# Mutating an antibody Fv against a Sphingobacterium protein

The target is a carboxypeptidase regulatory-like domain-containing protein from Sphingobacterium, possibly just one domain of it. Its site spans several strands and nearby loops, mixing small hydrophobic side chains with polar and charged ones.

Target sequence: MKKLVTLITFCLMYLFSFAQGNVEVKGKVTDENGQAIAKAEVVINNTTHTLTTNEKGEFSINLPEGKYVIKVSKLAYGTKRVVLEVVSDTQVDVSLEKIKRSKTSRA

Starting Fv: VH: EVKLQESGGGLVQPGGSLKLSCATSGFTSSSGLEYWVRQTPEKRLEWVAYIIEGFGYKYYPDTVKGRFTISRDNAKNTLYLQMSRLKSEDTAMYYCARDNQNAAMDYWGQGTTVTVSS VL: DIVLTQSPSSLSASLGDTITITCHASQNVYHFLSWYQQKPGNIPKLLIYKASNLETGVPSRFSGSGSGTGFTLTISSLQPEDIATYYCQQEFWQEVTFGGGTKLEIK

Backbone model:
């Protein structure tokens, strides 16, 4: 009974948040070995929001419902772009790879 | 070794259609961004499409939106640009390019020329 | 629309000179600006990424600086092979834009 009421309450709060158009987007940034990347830059296109990850590689922001391209970068790592359609509370996991400095060449 | 090679350019009349191909090989990342970029006779560089690898997200400038379609066939490792309702202003050298992780176009093909004239 | 304005549009300099080329963005692009070299008859080649990072294989006499809306490419100790057109490019925003180019000639 208490778990069911708690679940129903959470679902109602979630639906209410959805109707107001603001939802929570959480993310975690790791390297190719699963290690957290702190102070990674997180930029959300079509907004002025720029965030950095904490010591656990985490970030969080409230966004209106909509479609976003999230750009994640850190010095010595490549930049990764993630497409999100934000309609409900969203978890996004991003893995960055060390910069690969390959050149275009023709044999 | 990373390679990009365009093909499919040529002469086409205004209102016509053309499909460009870009053979890609040697990429190890699944998170890159692949582009079509054109260089006009005046030497201006213009982005005309990109696709985010792994997500299939596609984006275009207003100048070509609704006329150009970028796509990728992963089984053939080939990037495409379908161009329709071509105009004389679309005359350019068309390059495929890739941002492999640097937040910049670090790989470019050799280009294929498209000429739109009557 | 994010307009990149390069200055100067053309430049004539002597071997051994140090020159600068500027790129002004109409809106904040943070550090997401790159520089390309296109020698006559050749394809564009990446020189600088993320405003100030030198691409592998590019001579150290090339350097980049700036952030936000103002950026500079510096070429020291000019060599004959530096005859080229130089372009800036931003991809902070979803719309990718290039500068108009700076044509460099060596006297």
């Amino acid at each position: 009974m208490k778990k069911l009421v708690t679940l129903i309450t959470f679902c109602l709060m979630y639906l209410f948040s959805f109707a107001q158009g603001n939802v929570e987007v959480k993310g975690k940034v790791t390297d190719e070995n699963g290690q957290a990347i702190a102070k990674a830059e997180v930029v959300i296109n079509n907004t002025t929001h720029t965030l950095t990850t904490n010591e656990k590689g985490e970030f969080s922001i409230n966004l209106p419902e909509g479609k976003y391209v999230i750009k994640v970068s850190k010095l010595a790592y490549g930049t990764k772009r993630v497409v999100l359609e934000v309609v409900s509370d969203t978890q996004v996991d991003v893995s960055l790879e060390k910069i690969k400095r390959s050149k275009t060449s023709r044999a | 070794e990373v390679k990009l090679q365009e093909s499919g350019g040529g002469l086409v009349q205004p209102g016509g259609s053309l499909k460009l191909s870009c053979a890609t090989s040697g990429f190890t990342s699944s998170s890159g961004l692949e582009y079509w970029v054109r260089q006009t006779p005046e030497k201006r560089l213009e982005w005309v499409a990109y696709i985010i690898e792994g997500f299939g997200y596609k984006y275009y400038p207003d100048t070509v939106k609704g006329r150009f379609t970028i796509s990728r066939d992963n089984a053939k490792n080939t990037l495409y640009l379908q161009m329709s309702r071509l105009k004389s202003e679309d005359t350019a050298m068309y390059y495929c390019a890739r941002d492999n992780q640097n937040a910049a176009m670090d790989y470019w093909g050799q280009g294929t020329t498209v000429t739109v004239s009557s | 629309d994010i307009v990149l304005t390069q200055s100067p549009s053309s430049l004539s300099a002597s071997l051994g000179d140090t020159i600068t080329i500027t790129c002004h963005a109409s809106q904040n692009v943070y550090h997401f600006l790159s520089w390309y070299q296109q020698k006559p008859g050749n394809i564009p080649k990446l020189l600088i990424y993320k405003a100030s990072n030198l691409e592998t294989g590019v001579p150290s006499r090339f350097s980049g600086s700036g952030s936000g809306t103002g950026f500079t490419l510096t070429i020291s100790s000019l060599q004959p092979e530096d005859i080229a057109t130089y372009y800036c490019q931003q991809e902070f925003w979803q719309e990718v834009t290039f500068g108009g180019g700076t044509k460099l000639e060596i006297k």

Every structure here is a model, and effects on binding are predicted by scoring those models, not measured. Numbering runs sequentially along each chain. Antibody residues are labelled heavy or light; all others are the target's. Each trial modifies the incumbent, the best design so far, and is compared with it.

## Trial 1: heavy S31K/light F92D

Heavy S31 in CDR-H1 grazes K80, while light F92 in CDR-L3 rests on V43. The pair ranks worse, with no reliable pose. Placing a carboxylate against valine could be costly, but either mutation may be responsible.

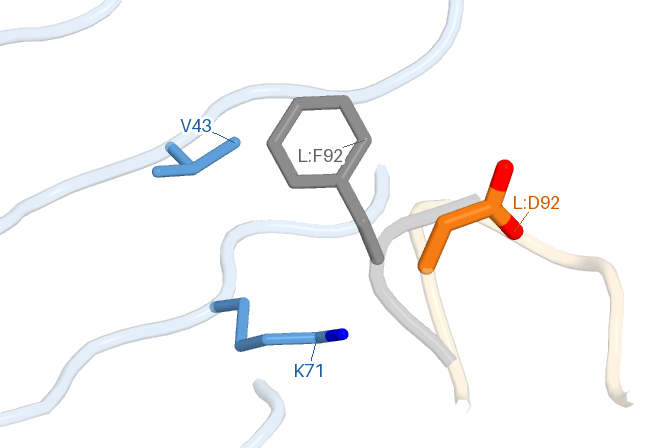
Light F92D near V43 and K71, with the old side chain gray, the new one orange and target residues blue. In every panel, a dashed line is a polar contact in that particular model; the description keeps to bonds found in a majority of the models.

## Trial 2: light F92L

Leucine replaces the ring that lies on V43. This is predicted to be harmful. The pose is too uncertain to read, but hydrophobicity alone appears insufficient here.

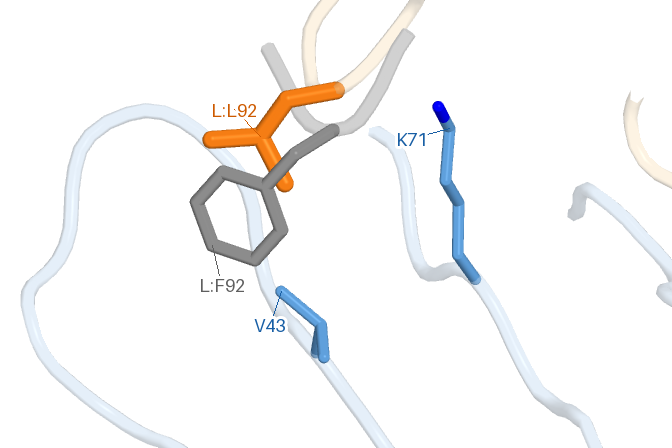
Light F92L beside V43 and K71.

## Trial 3: light F92Y

Tyrosine adds a hydroxyl to the same ring on V43. The variant is inferior by the score and has no dependable pose. Perhaps the extra length or polarity fits poorly.

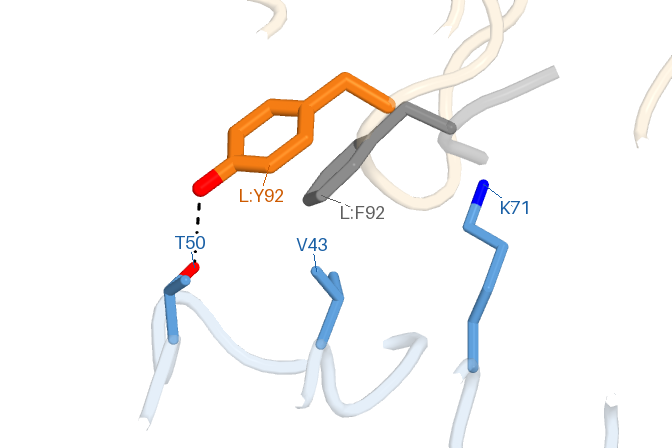
Light F92Y with V43, T50 and K71.

## Trial 4: heavy S31A/L33I

In CDR-H1, heavy S31 brushes K80 and heavy L33 lies against R81. Together the mutations are computed to be strongly unfavorable. Without a trustworthy pose, the lost hydroxyl and the altered branching beside R81 both remain suspects.

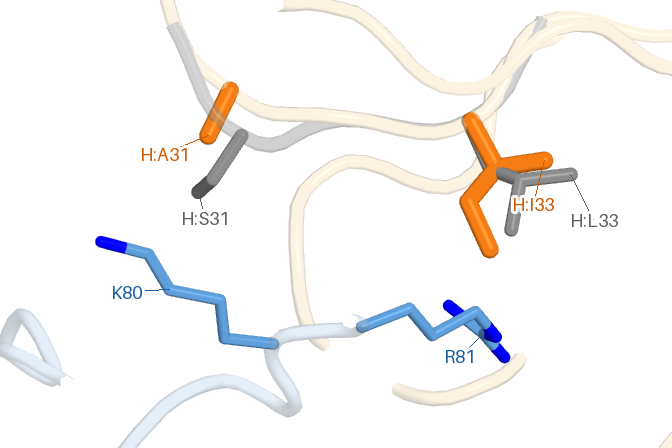
Heavy L33I/S31A near K80 and R81, superimposed on the incumbent's pose.

## Trial 5: heavy I52E/N100Q

Heavy I52 in CDR-H2 contacts V69 and R81; heavy N100 in CDR-H3 has no consistent partner. The result ranks worse, and its placement is uncertain. Glutamate might pair with arginine, but probably replaces a nonpolar contact on V69 poorly.

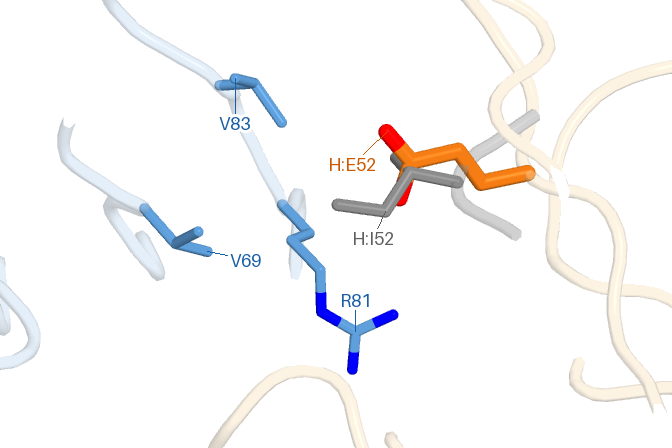
Heavy I52E among V69, R81 and V83.

## Trial 6: heavy Y57L/light F92N

Heavy Y57 in CDR-H2 covers K67, V69 and V83, and light F92 covers V43. Replacing both is predicted to destabilize the complex. No reliable pose emerges, though reduced packing on the valines is a plausible cause.

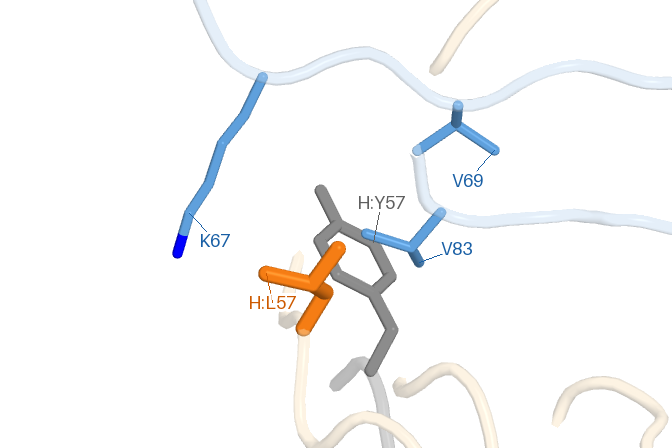
Heavy Y57L with K67, V69 and V83.

## Trial 7: heavy F55Y/light W93F

Heavy F55 in CDR-H2 sits on V82 and V83, while light W93 in CDR-L3 skims N46 and T47. This pair ranks better and becomes the incumbent. Heavy Y55 keeps the same partners, and light F93 has no steady contact at this stage, so the contacts do not explain the gain.

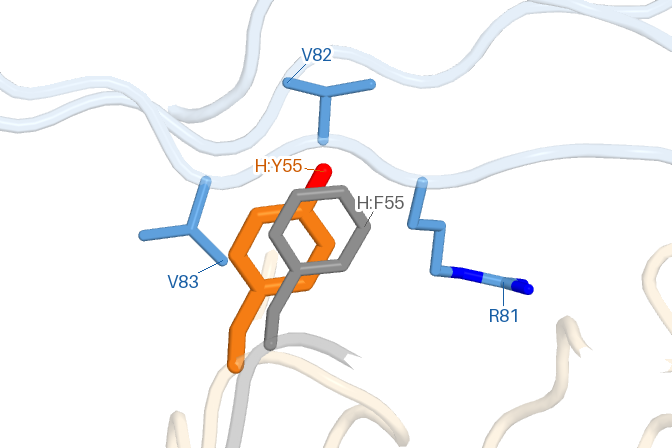
Heavy F55Y beside R81, V82 and V83.

## Trial 8: heavy S31K/Y35G

Heavy S31 now grazes T79 and K80, and heavy Y35, also in CDR-H1, just reaches R81. The combination is inferior by the score. Heavy K31 brushes R81 and heavy G35 makes no steady contact, although the light F92 backbone gains a hydrogen bond to K71. Charge repulsion or a cavity left by the tyrosine could be responsible.

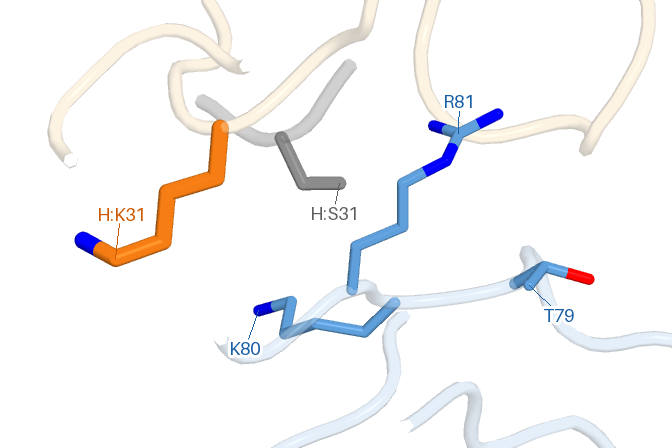
Heavy S31K near T79, K80 and R81.

## Trial 9: heavy T28S/D99G

Heavy T28 in CDR-H1 has no steady target contact, whereas heavy D99 in CDR-H3 forms a salt bridge with R81. The mutations are computed to be unfavorable. Neither replacement engages the target, making the lost salt bridge the likelier cause.

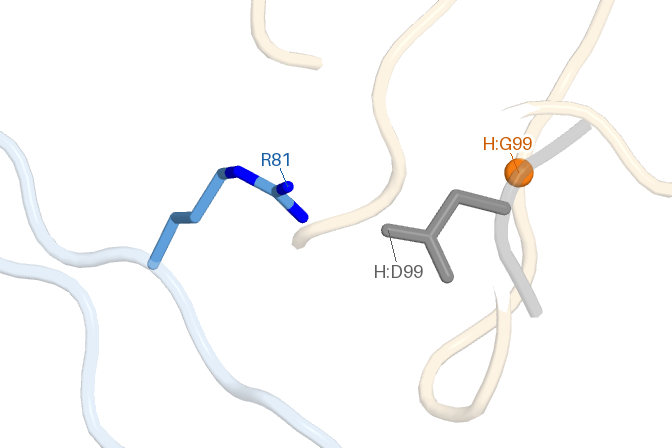
Heavy D99G next to R81.

## Trial 10: heavy T28G/light T56V/light F92D

Heavy T28 lacks a regular partner, light T56 in CDR-L2 skims S102 and S105, and light F92 rests on V43. The trio ranks far worse and cannot be placed with confidence. Aspartate beside V43 is again suspect, but has not been tested alone.

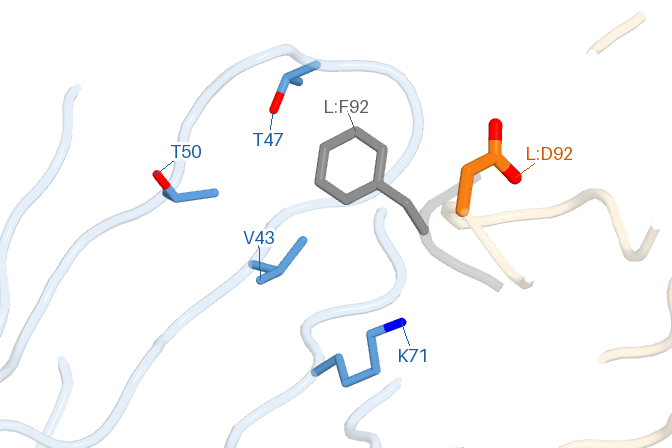
Light F92D with V43, T47, T50 and K71, superimposed on the incumbent's pose.

## Trial 11: heavy N102D/light H31F/light F92I

Heavy N102 in CDR-H3 brushes T79 and I99, light H31 in CDR-L1 now only grazes E41, and light F92 lies on V43. The set is predicted to stabilize the complex, and all three carry forward.

The pose shifts. Light F31 spreads over E41, S73, K74 and L75, while light I92 contacts V43 and hydrogen-bonds to K71 through its backbone. Heavy D102 remains peripheral. Light Y30 gains packing on E41 and light K50 bonds to the K74 and G78 backbones, while heavy A103 leaves T79. The broader light-chain contact probably helps, though no single mutation can be credited.

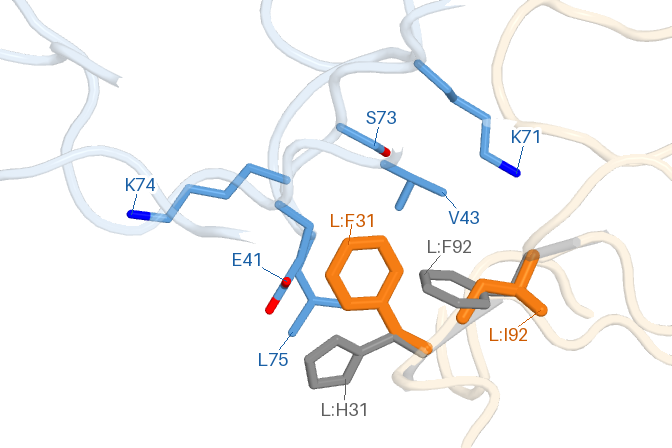
Light H31F/F92I with E41, V43, K71, S73, K74 and L75, the two designs superimposed.

## Trial 12: heavy Y50W/light F32L

Heavy Y50 in CDR-H2 just reaches N45; light F32 in CDR-L1 nestles among E41, V43, K71 and S73. This is predicted to be very harmful. Heavy W50 finds no steady partner and light L32 only skims K71 and S73. New polar contacts form with N46 and K71, but packing on V82 and V83 and light K50's bond to S73 are lost. Leucine probably underfills the ring's space, and tryptophan's bulk may add to the problem.

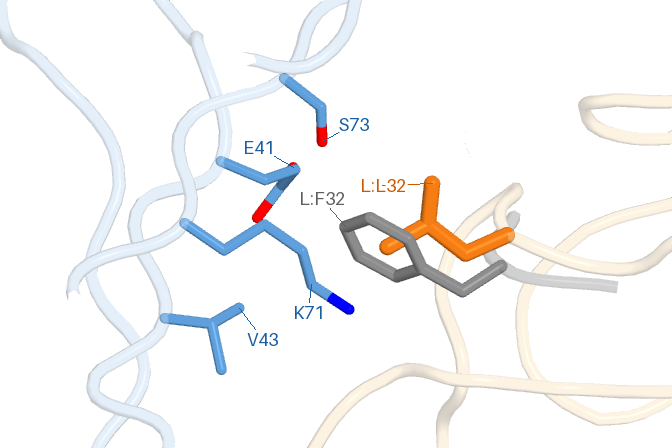
Light F32L among E41, V43, K71 and S73.

## Trial 13: heavy D106N

This neutralizes a CDR-H3 aspartate with no consistent target contact. It ranks worse. Asparagine also finds no partner, and light Q94 loses its backbone bond to N45. The effect may be indirect, through loop shape or overall charge.

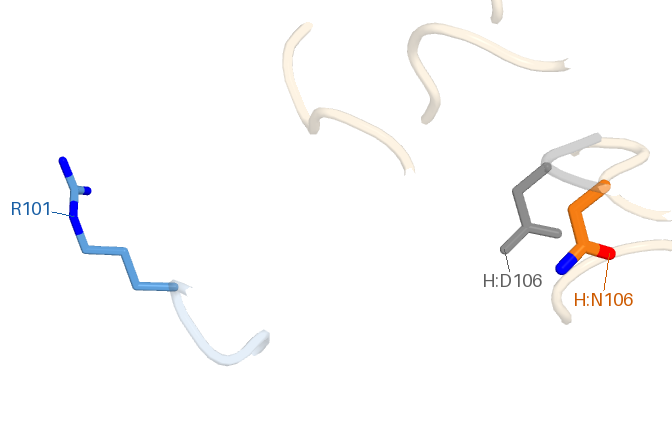
Heavy D106N and the target's R101.

## Trial 14: heavy Y57I/light Y30H

Heavy Y57 lies on V69 and V83. Light Y30 in CDR-L1 contacts E41 and T50, hydrogen-bonding to the latter. The pair is predicted to be harmless but no improvement, so the incumbent stays. Heavy I57 touches K67 and V83, and light H30 keeps both partners but bonds to E41 instead. Contacts with V82 and G78 disappear elsewhere, so gains and losses may cancel.

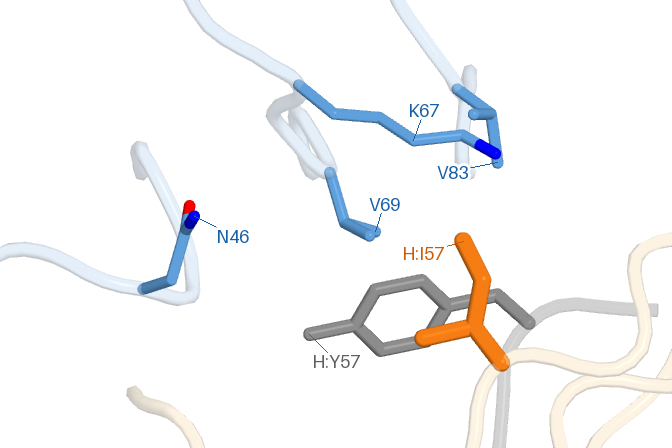
Heavy Y57I with N46, K67, V69 and V83.

## Trial 15: light E55Q

Light E55 in CDR-L2 has no regular contact with the target. The amide version ranks about the same and is not kept. It has no partner either, suggesting this charge matters little.

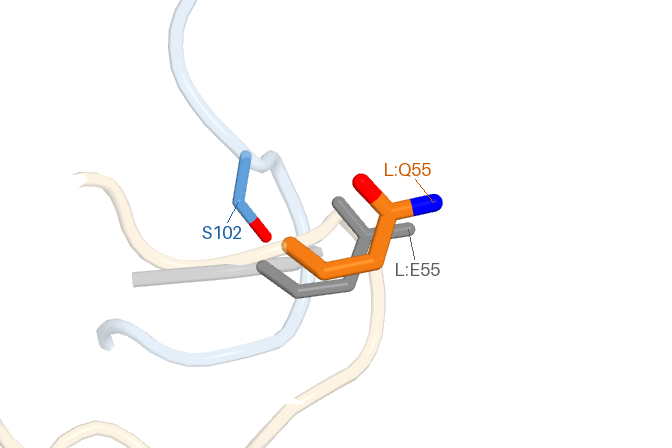
Light E55Q and the target's S102.

## Trial 16: heavy Q101N/light L54F/light I92Q

Heavy Q101 in CDR-H3 bonds to T79 through its backbone, light L54 in CDR-L2 has no steady partner, and light I92 contacts V43 and K71. The variant is computed to be unfavorable. Heavy N101 retains backbone pairing with T79, and light F54 brushes R101. Light Q92 keeps the K71 bond but leaves V43, so lost nonpolar packing may contribute.

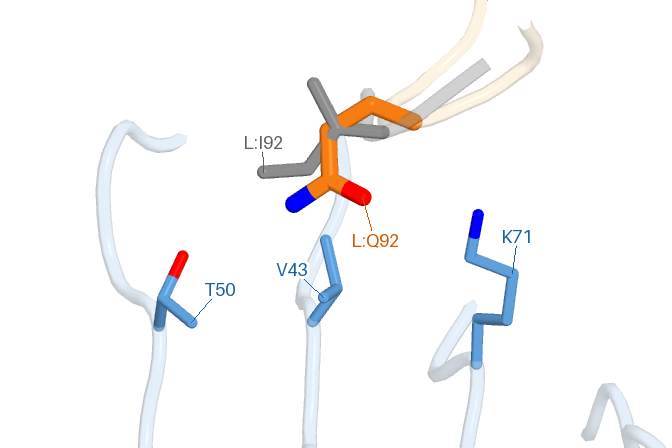
Light I92Q near V43, T50 and K71.

## Trial 17: light K50R

Light K50 in CDR-L2 rests on L75 and hydrogen-bonds to S73 and the backbones of K74, Y77 and G78. Arginine is predicted to destabilize the complex severely. Only the L75 contact survives, the pose shifts, and light Y30 and F31 lose packing. New salt bridges from heavy D102 and light E55 to R101 do not compensate. Lysine's compact ammonium probably fits this cluster of oxygens in a way that a broad, flat guanidinium cannot.

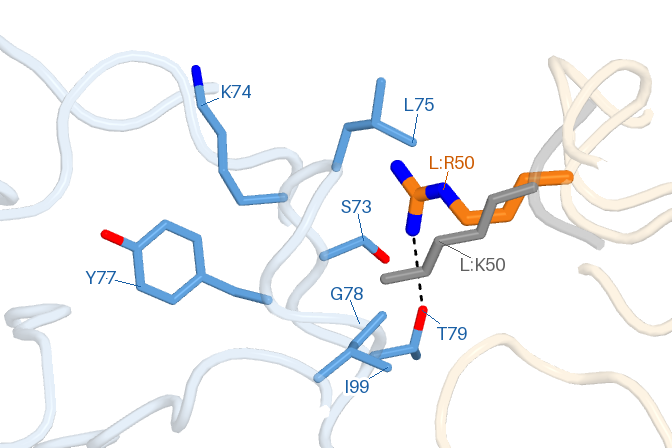
Light K50R with S73, K74, L75, Y77, G78, T79 and I99.

## Trial 18: light Y30R

Light Y30 lies against E41 and T50 and hydrogen-bonds to T50. With arginine here, the design is superior by the score and becomes the incumbent. Light R30 still packs against E41 and bonds to T50, and it adds a salt bridge to E41, the likely source of the gain.

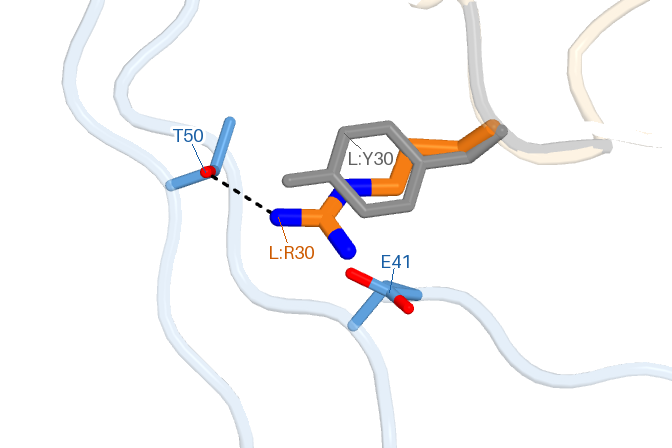
Light Y30R beside E41 and T50.

## The resulting design

The best design overall carries heavy F55Y/N102D and light Y30R/H31F/F92I/W93F. It ranks far better than the start, and its interface is modelled with confidence. In this model light F93 packs against V43, T47, T48 and T50, while light I92 keeps only its backbone bond to K71.

Final Fv: VH: EVKLQESGGGLVQPGGSLKLSCATSGFTSSSGLEYWVRQTPEKRLEWVAYIIEGYGYKYYPDTVKGRFTISRDNAKNTLYLQMSRLKSEDTAMYYCARDNQDAAMDYWGQGTTVTVSS VL: DIVLTQSPSSLSASLGDTITITCHASQNVRFFLSWYQQKPGNIPKLLIYKASNLETGVPSRFSGSGSGTGFTLTISSLQPEDIATYYCQQEIFQEVTFGGGTKLEIK

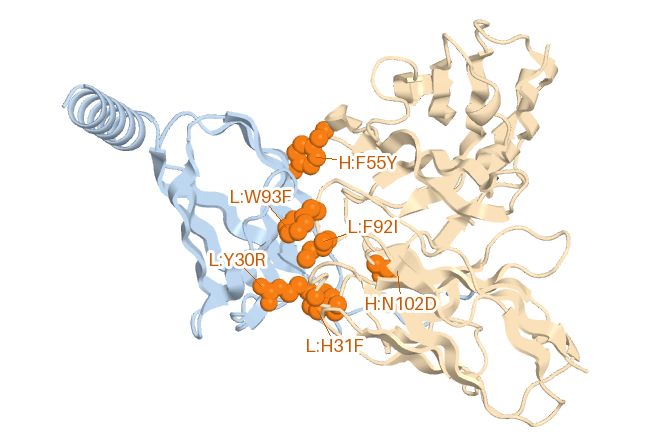
The whole complex, with the target pale blue, the binder pale orange and side chains changed from the start as orange spheres.

## What this target wants from a binder

On the light chain, the predictions favor arginine at 30 to pair with E41, and lysine at 50 to bond with the stretch from S73 to T79. These have the clearest support from single mutations. Evidence from combined mutations points to phenylalanines at light 31 and 32, covering the surface from E41 and V43 to L75, and to isoleucine at 92 followed by phenylalanine at 93.

On the heavy chain, the models favor nonpolar or aromatic side chains at 52, 55 and 57 over V69, V82 and V83. R81 is held by heavy L33 packing, a backbone bond to heavy S31, and the carboxylates of heavy D99 and light E91. Main-chain pairing of heavy Q101 with T79 and light Q94 with N45 rounds out the interface.

The predictions argue against arginine at light 50, neutralizing heavy D106 and, less directly, removing heavy D99 or shrinking light F32. Every variant with a polar residue at light 92 ranks worse, but so does leucine, so shape appears to matter alongside hydrophobicity.